User: The target is a class I SAM-dependent methyltransferase from Methylocystaceae.

Target sequence: MLPHFVQRTYSRLKRNLWQLPLTGAPGPFRSEAKRDGDLAAEIAAYEKSAGLAHGAGSLPLRTLLRIEQLLPEGEVSSVETGCGKSTIFFSRISKKHRVFCLDDRDAGASSSVGYFMDCPATRMEAVDVVFGPTQATLPLFKGHEPYDIVMIDGPHGFPFPELEYYYFYPHLKQDGLLVLDDIHIATIGRLADFIAEDRMFELVECIGATAIFRRTAAPTFDPFGDGWWEQGFNRRRADFNKHVHLLDGKRRKPFSFEGRF

Starting nanobody: QVQLVETGGGLVQPGGSLKLSCAASGSISSFLTIGWYRQAPGKQRELVATMTGTGRTRSEDSVKGRFTISRDNAKNTVYLQMNSLKPEDTAVYYCNAKPFNEAGKEYWGQGTQVTVSS

A model of the two together, with the target as the first chain:
Amino acid sequence: MLPHFVQRTYSRLKRNLWQLPLTGAPGPFRSEAKRDGDLAAEIAAYEKSAGLAHGAGSLPLRTLLRIEQLLPEGEVSSVETGCGKSTIFFSRISKKHRVFCLDDRDAGASSSVGYFMDCPATRMEAVDVVFGPTQATLPLFKGHEPYDIVMIDGPHGFPFPELEYYYFYPHLKQDGLLVLDDIHIATIGRLADFIAEDRMFELVECIGATAIFRRTAAPTFDPFGDGWWEQGFNRRRADFNKHVHLLDGKRRKPFSFEGRF
Amino acid sequence: QVQLVETGGGLVQPGGSLKLSCAASGSISSFLTIGWYRQAPGKQRELVATMTGTGRTRSEDSVKGRFTISRDNAKNTVYLQMNSLKPEDTAVYYCNAKPFNEAGKEYWGQGTQVTVSS
């Protein structure tokens, strides 16, 4: 560990060298209680009529309604991984809603794509769909726009939430929302902790197993630079010897910053 | 590249009928949506009716009950049957298609004029 005063001075100099500009300008925040209940009732009625097969694992309607209250005012641009009830919801509240999901249209009644396409409440003219696994689609996708909300709800297995986070965080507007589902799963919970400790984000609320973060004014992290040592998760865990305790049980040679310089 | 060609526009008296056709260069069942927009002079383009790849349709309230969207998959053609036409239906009618996998991409025809004149 570097001496405290040296580490503080060095970190300040490095921070200035690695800053990146934010994408997009934020809109004003939404006032509360501006929604009539017709959309919520439409979705609830459809969910009941379509059966439980499509309701399992979806964000609860109460969570979607709370997310809407937290969105910036003005026209909303939204994106999600996965699809279903959230797709119906955001087709109605967003000017444009982008979806990255698997094409499951051949799954019949179990199809999540069929679920939102067949729902009378879905405003399909607002929806764009990119089919394929996100490890294949996101690296090649060139059509990102500044988003007011990013919802990460694709595959739960490590590292898919992190991969999806990687490709979306540069495109989130200041004051926009990052929504991470299933934080009760340990690896996703660690991603939530990483995000909560990052200067780019502020935890706004947890609702059940869903974390809602707001994009701050902090500069966008440059993944190609050396800024990793300024990331909050890494700084709070600078004693590297405590974090490799699962390797074969034998004591390892302690890592030292003196060896880095 | 998808091409869309509209036909069937023309001049008609109030209360009359027209049937518009949109021939697509590819399979219409492979689109997320396909449908009709219209633009009256000095106004913004507005949705008239759409159909999803699964066959579900939507129409604007102002044309509901008067206009019907349909398709023929074998001919890759979408139709707009327009009945009980009113002077306010006067516009250029455009075919629009929205593909899967090309987010933000929409294809437009050149349009066909519909004029309802008393």
């Amino acid at each position: 560990m570097l001496p405290h005063f040296v580490q503080r001075t060095y970190s300040r100099l490095k921070r200035n060298l690695w800053q990146l500009p934010l994408t997009g300008a934020p809109g004003p925040f939404r006032s509360e209680a501006k929604r009539d209940g017709d959309l919520a009732a439409e979705i609830a009625a459809y969910e009941k009529s379509a059966g439980l097969a499509h309701g399992a694992g979806s964000l609860p309607l109460r969570t979607l309604l709370r997310i809407e209250q937290l969105l910036p005012e003005g026209e909303v641009s939204s994106v999600e991984t996965g699809c279903g009830k959230s797709t119906i919801f955001f087709s109605r509240i967003s000017k444009k809603h982008r979806v990255f999901c698997l094409d499951d249209r051949d799954a019949g009644a179990s199809s999540s794509v069929g679920y939102f396409m067949d729902c009378p409440a879905t405003r399909m003219e607002a929806v764009d769909v990119v089919f394929g696994p996100t490890q294949a689609t996101l690296p090649l996708f060139k059509g990102h726009e500044p988003y007011d909300i990013v919802m990460i709800d694709g595959p739960h297995g490590f590292p898919f939430p992190e991969l999806e986070y990687y490709y979306f965080y540069p495109h989130l507007k200041q004051d926009g929302l990052l929504v991470l589902d299933d934080i009760h799963i340990a690896t996703i919970g660690r991603l939530a902790d990483f995000i909560a400790e990052d200067r780019m984000f502020e935890l706004v609320e947890c609702i059940g197993a869903t974390a809602i973060f707001r994009r701050t004014a902090a500069p966008t992290f440059d993944p190609f630079g050396d800024g990793w040592w300024e990331q909050g998760f890494n700084r709070r865990r600078a004693d590297f010897n405590k974090h490799v305790h699962l390797l074969d049980g034998k004591r390892r040679k302690p890592f030292s910053f003196e060896g880095r310089f | 590249q998808v091409q869309l060609v509209e036909t069937g526009g023309g001049l008609v008296q109030p209360g009359g009928s027209l049937k518009l056709s949109c021939a697509a260069s590819g399979s219409i069942s492979s689109f997320l949506t396909i449908g009709w927009y219209r633009q009256a002079p000095g106004k913004q383009r507005e949705l008239v009716a759409t159909m999803t790849g699964t066959g579900r349709t939507r129409s604007e309230d102002s044309v509901k009950g008067r206009f019907t969207i349909s398709r023929d998959n074998a001919k890759n053609t979408v139709y707009l049957q327009m009945n009980s036409l009113k002077p306010e239906d006067t516009a250029v009618y455009y075919c629009n298609a929205k593909p899967f996998n090309e987010a933000g991409k929409e294809y437009w025809g050149q349009g066909t004029q519909v004029t309802v004149s008393s």

Advisor: All structures and binding effects here are a model's presumably reasonable predictions, not measurements.

User: What does L to F at binder position 32 do?

Advisor: It is predicted to be deleterious. In the template, the best design so far, L32 of CDR1 rests against target M117, M124 and V129. With phenylalanine, the binder cannot be placed reliably. The rigid ring may be too bulky for this hydrophobic patch, and L32 stays.

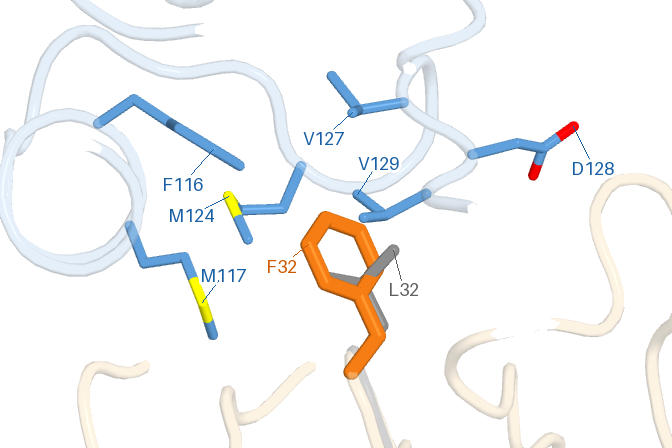
L to F at position 32, with the old side chain gray, the new one orange, and target residues including M117, M124 and V129 blue. The close-ups each come from a single predicted structure, whose polar contacts are dashed; a bond that most other predictions lack is treated as absent in the text.

User: And K to R at position 98?

Advisor: The mutation is predicted to be neutral, so the template keeps lysine. This CDR3 residue forms a salt bridge with target D128 and hydrogen bonds to the backbone of E125 and V127. Arginine preserves the bridge and bonds to the target backbone at M124 and V127, so either positive side chain seems to serve. New contacts elsewhere, from binder S29 to target R105 and binder T54 to target M117, bring no clear advantage.

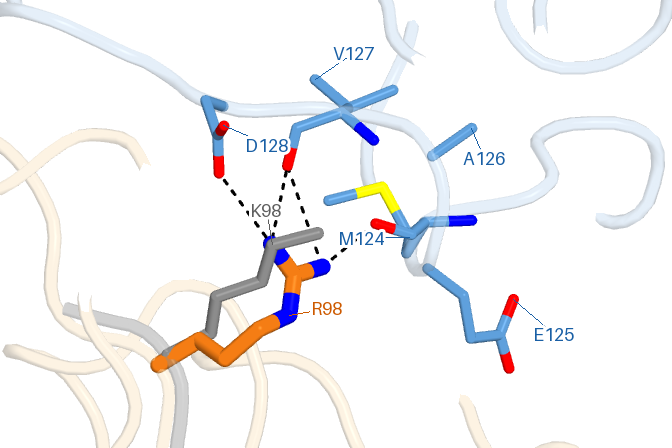
K to R at position 98, beside target M124, E125, V127 and D128.

User: What about F to L at position 100?

Advisor: Predicted binding is much weaker, and the candidate is dropped. F100 in CDR3 nestles among target R105, M117, V129 and F131, whereas leucine leaves the binding arrangement uncertain. A broad aromatic ring probably spans this surface in a way the smaller side chain cannot.

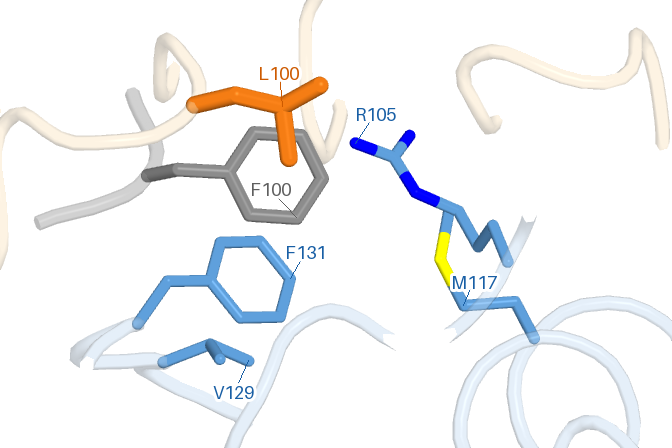
F to L at position 100, with target R105, M117, V129 and F131.

User: How does L to P at position 32 fare?

Advisor: It is predicted to be strongly deleterious, so leucine remains. No dependable complex emerges to inspect. Proline probably cannot reach across target M117, M124 and V129 as leucine does, and its constrained backbone may distort CDR1. Together with the phenylalanine result, this suggests that shape matters here as well as hydrophobicity.

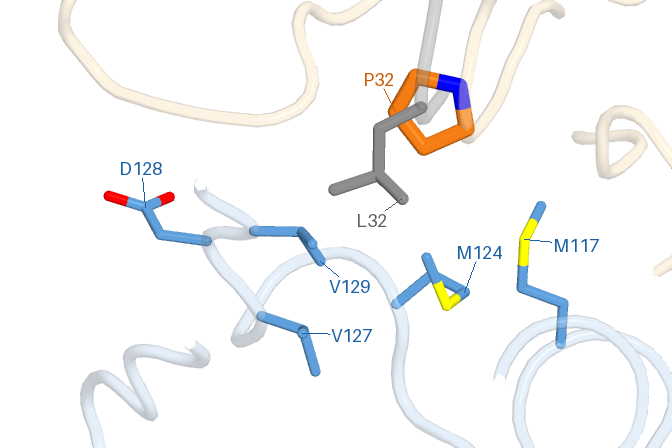
L to P at position 32, near target M117, M124 and V129.

User: What happens with T to V at position 33?

Advisor: Predicted binding is stronger, and this candidate becomes the template. Both side chains at this CDR1 position touch target M124, but valine replaces a hydroxyl with a methyl group, which plausibly suits the nonpolar methionine better. Elsewhere, binder K98 settles against target E125, while binder E60 approaches that same glutamate, a potentially repulsive pairing.

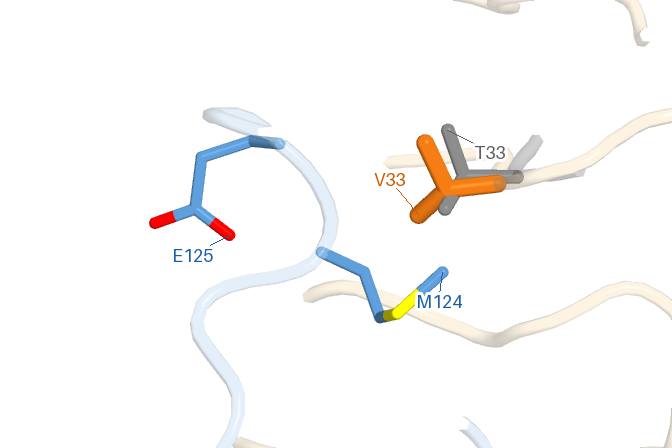
T to V at position 33, next to target M124 and E125.

User: And A to P at position 103?

Advisor: This mutation is predicted to be beneficial and is carried forward. The CDR3 alanine contacts target R98, D128 and F141. Proline retains those neighbors and also reaches target V130. Its ring may help by covering more nonpolar surface and by stiffening the loop in a suitable shape.

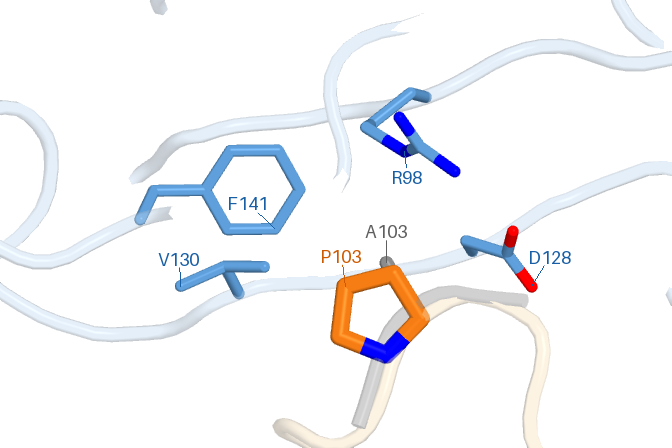
A to P at position 103, among target R98, D128, V130 and F141.

User: What does R to Y at position 56 do?

Advisor: It weakens predicted binding, so the template is unchanged. R56 in CDR2 lies against target D118 and P120 and donates a hydrogen bond to the D118 backbone. Tyrosine keeps the packing without that bond, and binder T52 loses touch with target M124. The large ring may be displacing the loop.

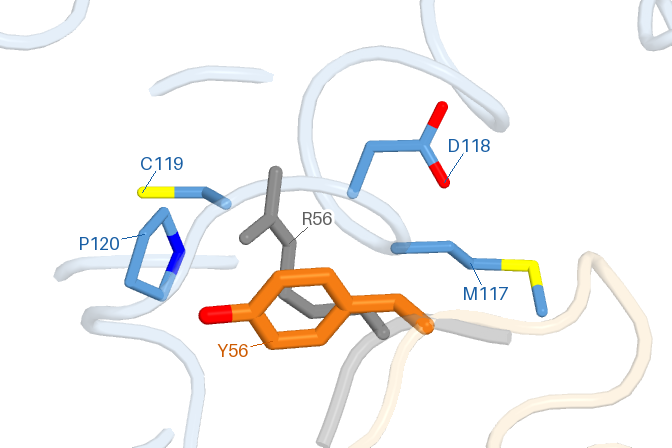
R to Y at position 56, alongside target M117 through P120.

User: How about K to V at position 105?

Advisor: Predicted binding is essentially unchanged, and lysine stays. Neither side chain at this CDR3 position makes a lasting contact with the target, which probably explains why removing the charge matters so little.

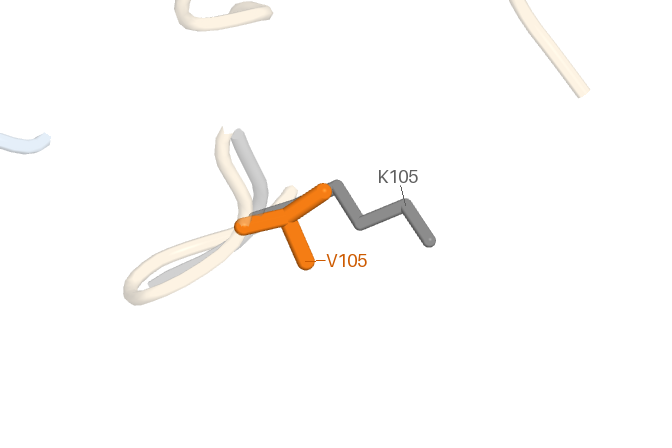
K to V at position 105, with no target residue near enough to draw.

User: And R to H at position 56?

Advisor: It is predicted to be neutral, and the template retains arginine. Like tyrosine, histidine sits against target D118 and P120 without the backbone hydrogen bond, so that bond appears dispensable. Histidine, however, spares the contact between binder T52 and target M124, making that loss a likelier explanation for the tyrosine result.

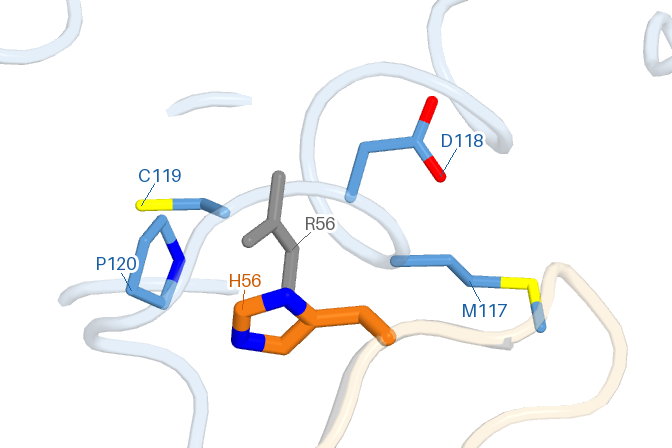
R to H at position 56, alongside target M117 through P120.

User: What comes of V to A at position 33?

Advisor: Predicted binding is weaker, so valine is kept. Alanine only grazes target M124, where valine fits closely, and binder K98 loses its hydrogen bond to the backbone of target E125. Considering threonine too, the position seems to favor a side chain that is both nonpolar and large enough to reach the methionine.

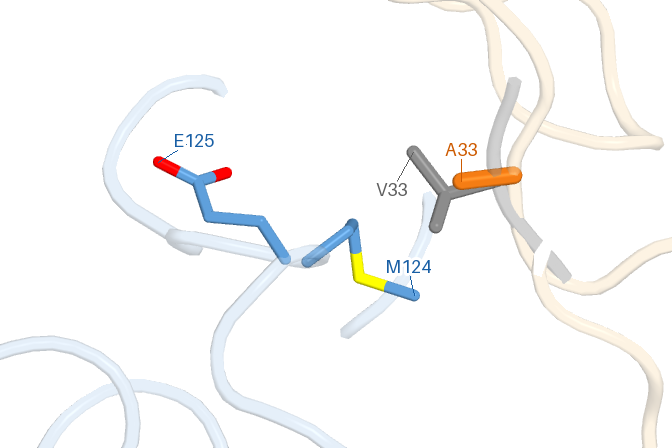
V to A at position 33, next to target M124 and E125.

User: What about N to Y at position 101?

Advisor: The mutation is predicted to be highly deleterious and is discarded. N101 in CDR3 pairs its backbone with that of target V129 and also hydrogen bonds to the backbone of target F131. Tyrosine still touches F131, but trades those bonds for others to target D103 and R105. Binder K98, F100 and P103 also lose packing against target E125, V129 and R98, respectively. The compact asparagine seems to keep CDR3 aligned along the target strand.

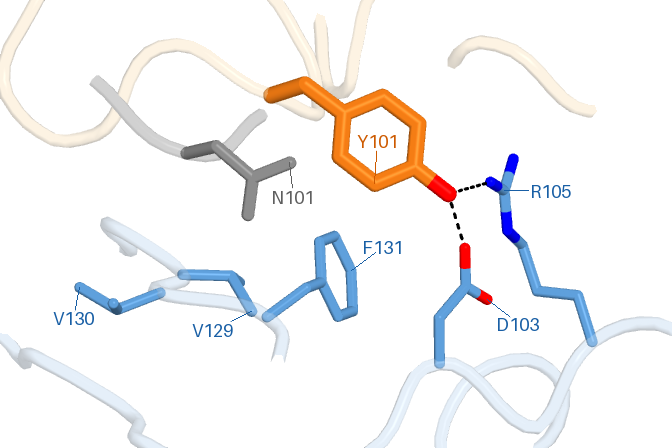
N to Y at position 101, with target D103, R105 and V129 through F131.

User: How does F to I at position 100 turn out?

Advisor: This candidate has weaker predicted binding, and phenylalanine stays. Isoleucine touches target F131 but no longer reaches R105, M117 or V129. As with leucine, an aliphatic side chain appears to be a poor substitute for the ring, whose flat face can suit arginine and methionine alike.

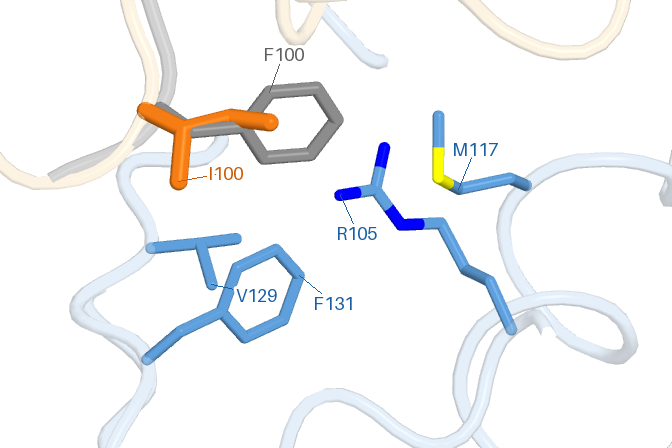
F to I at position 100, with target R105, M117, V129 and F131.

User: And T to R at position 50?

Advisor: Predicted binding is far weaker, so the template keeps threonine. T50 in CDR2 merely brushes target E125. Arginine gains a hydrogen bond to the backbone of target T122, and binder L32 picks up target V127. However, packing is lost between binder R56 and target P120, and between binder K98 and target E125. The long, charged side chain may crowd the interface and shift its neighbors.

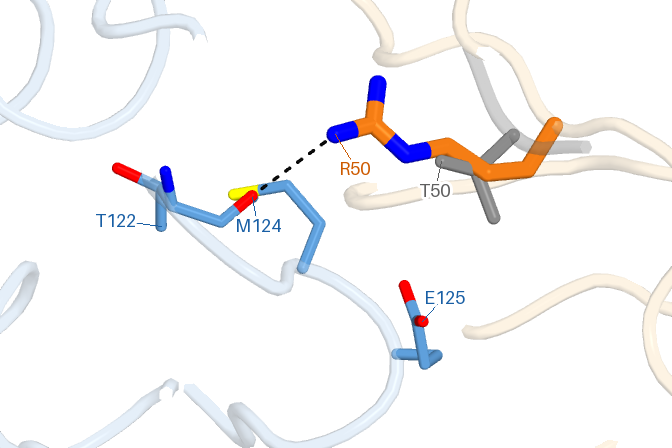
T to R at position 50, near target T122, M124 and E125.

User: What does T to A at position 52 do?

Advisor: It is predicted to be beneficial and joins the template. Alanine preserves this CDR2 position's contact with target M124, while nearby binder T54 gains a hydrogen bond to the backbone of target M117. A smaller side chain may let the loop settle closer.

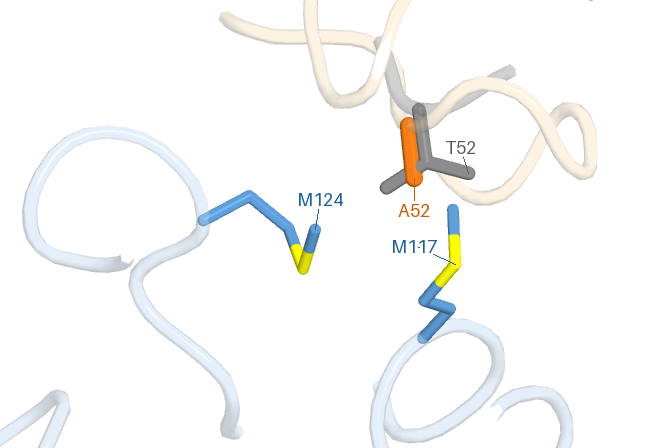
T to A at position 52, beside target M117 and M124.

User: Which design is best overall?

Advisor: It combines T to V at position 33, T to A at position 52 and A to P at position 103. Its predicted binding is much stronger than the starting nanobody's, and its interface is modelled with confidence.

Final sequence: QVQLVETGGGLVQPGGSLKLSCAASGSISSFLVIGWYRQAPGKQRELVATMAGTGRTRSEDSVKGRFTISRDNAKNTVYLQMNSLKPEDTAVYYCNAKPFNEPGKEYWGQGTQVTVSS

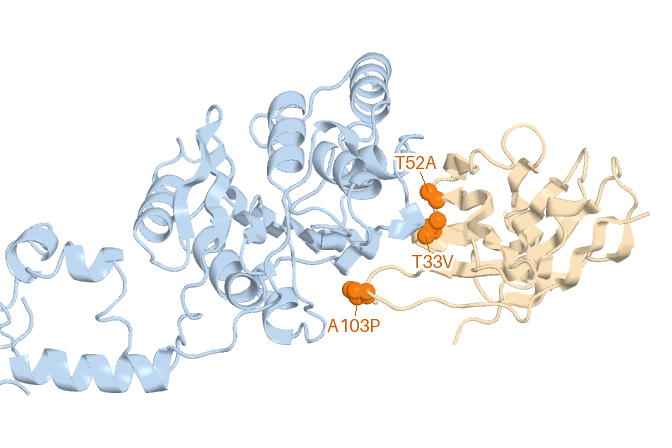
The final complex, with the target pale blue, the binder pale orange and the side chains that differ from the start as orange spheres.

User: What does this target want from a binder?

Advisor: The predictions favor closely fitting nonpolar side chains over target M117, M124, V129 and F131: leucine at binder position 32, valine at 33, a small alanine at 52 and an aromatic phenylalanine at 100. Along the target strand from V127 to F131, they favor a positive residue at binder position 98 to meet target D128, asparagine at 101 for backbone hydrogen bonds, and proline at 103. Near target D118, binder T54 supplies hydrogen bonds, and position 56 accepts arginine or histidine.

The predictions disfavor phenylalanine or proline at binder position 32, alanine at 33, and leucine or isoleucine at 100. They also argue against bulky replacements that disturb neighboring contacts, namely arginine at 50 and tyrosine at 56 or 101, even where the replacement makes new hydrogen bonds.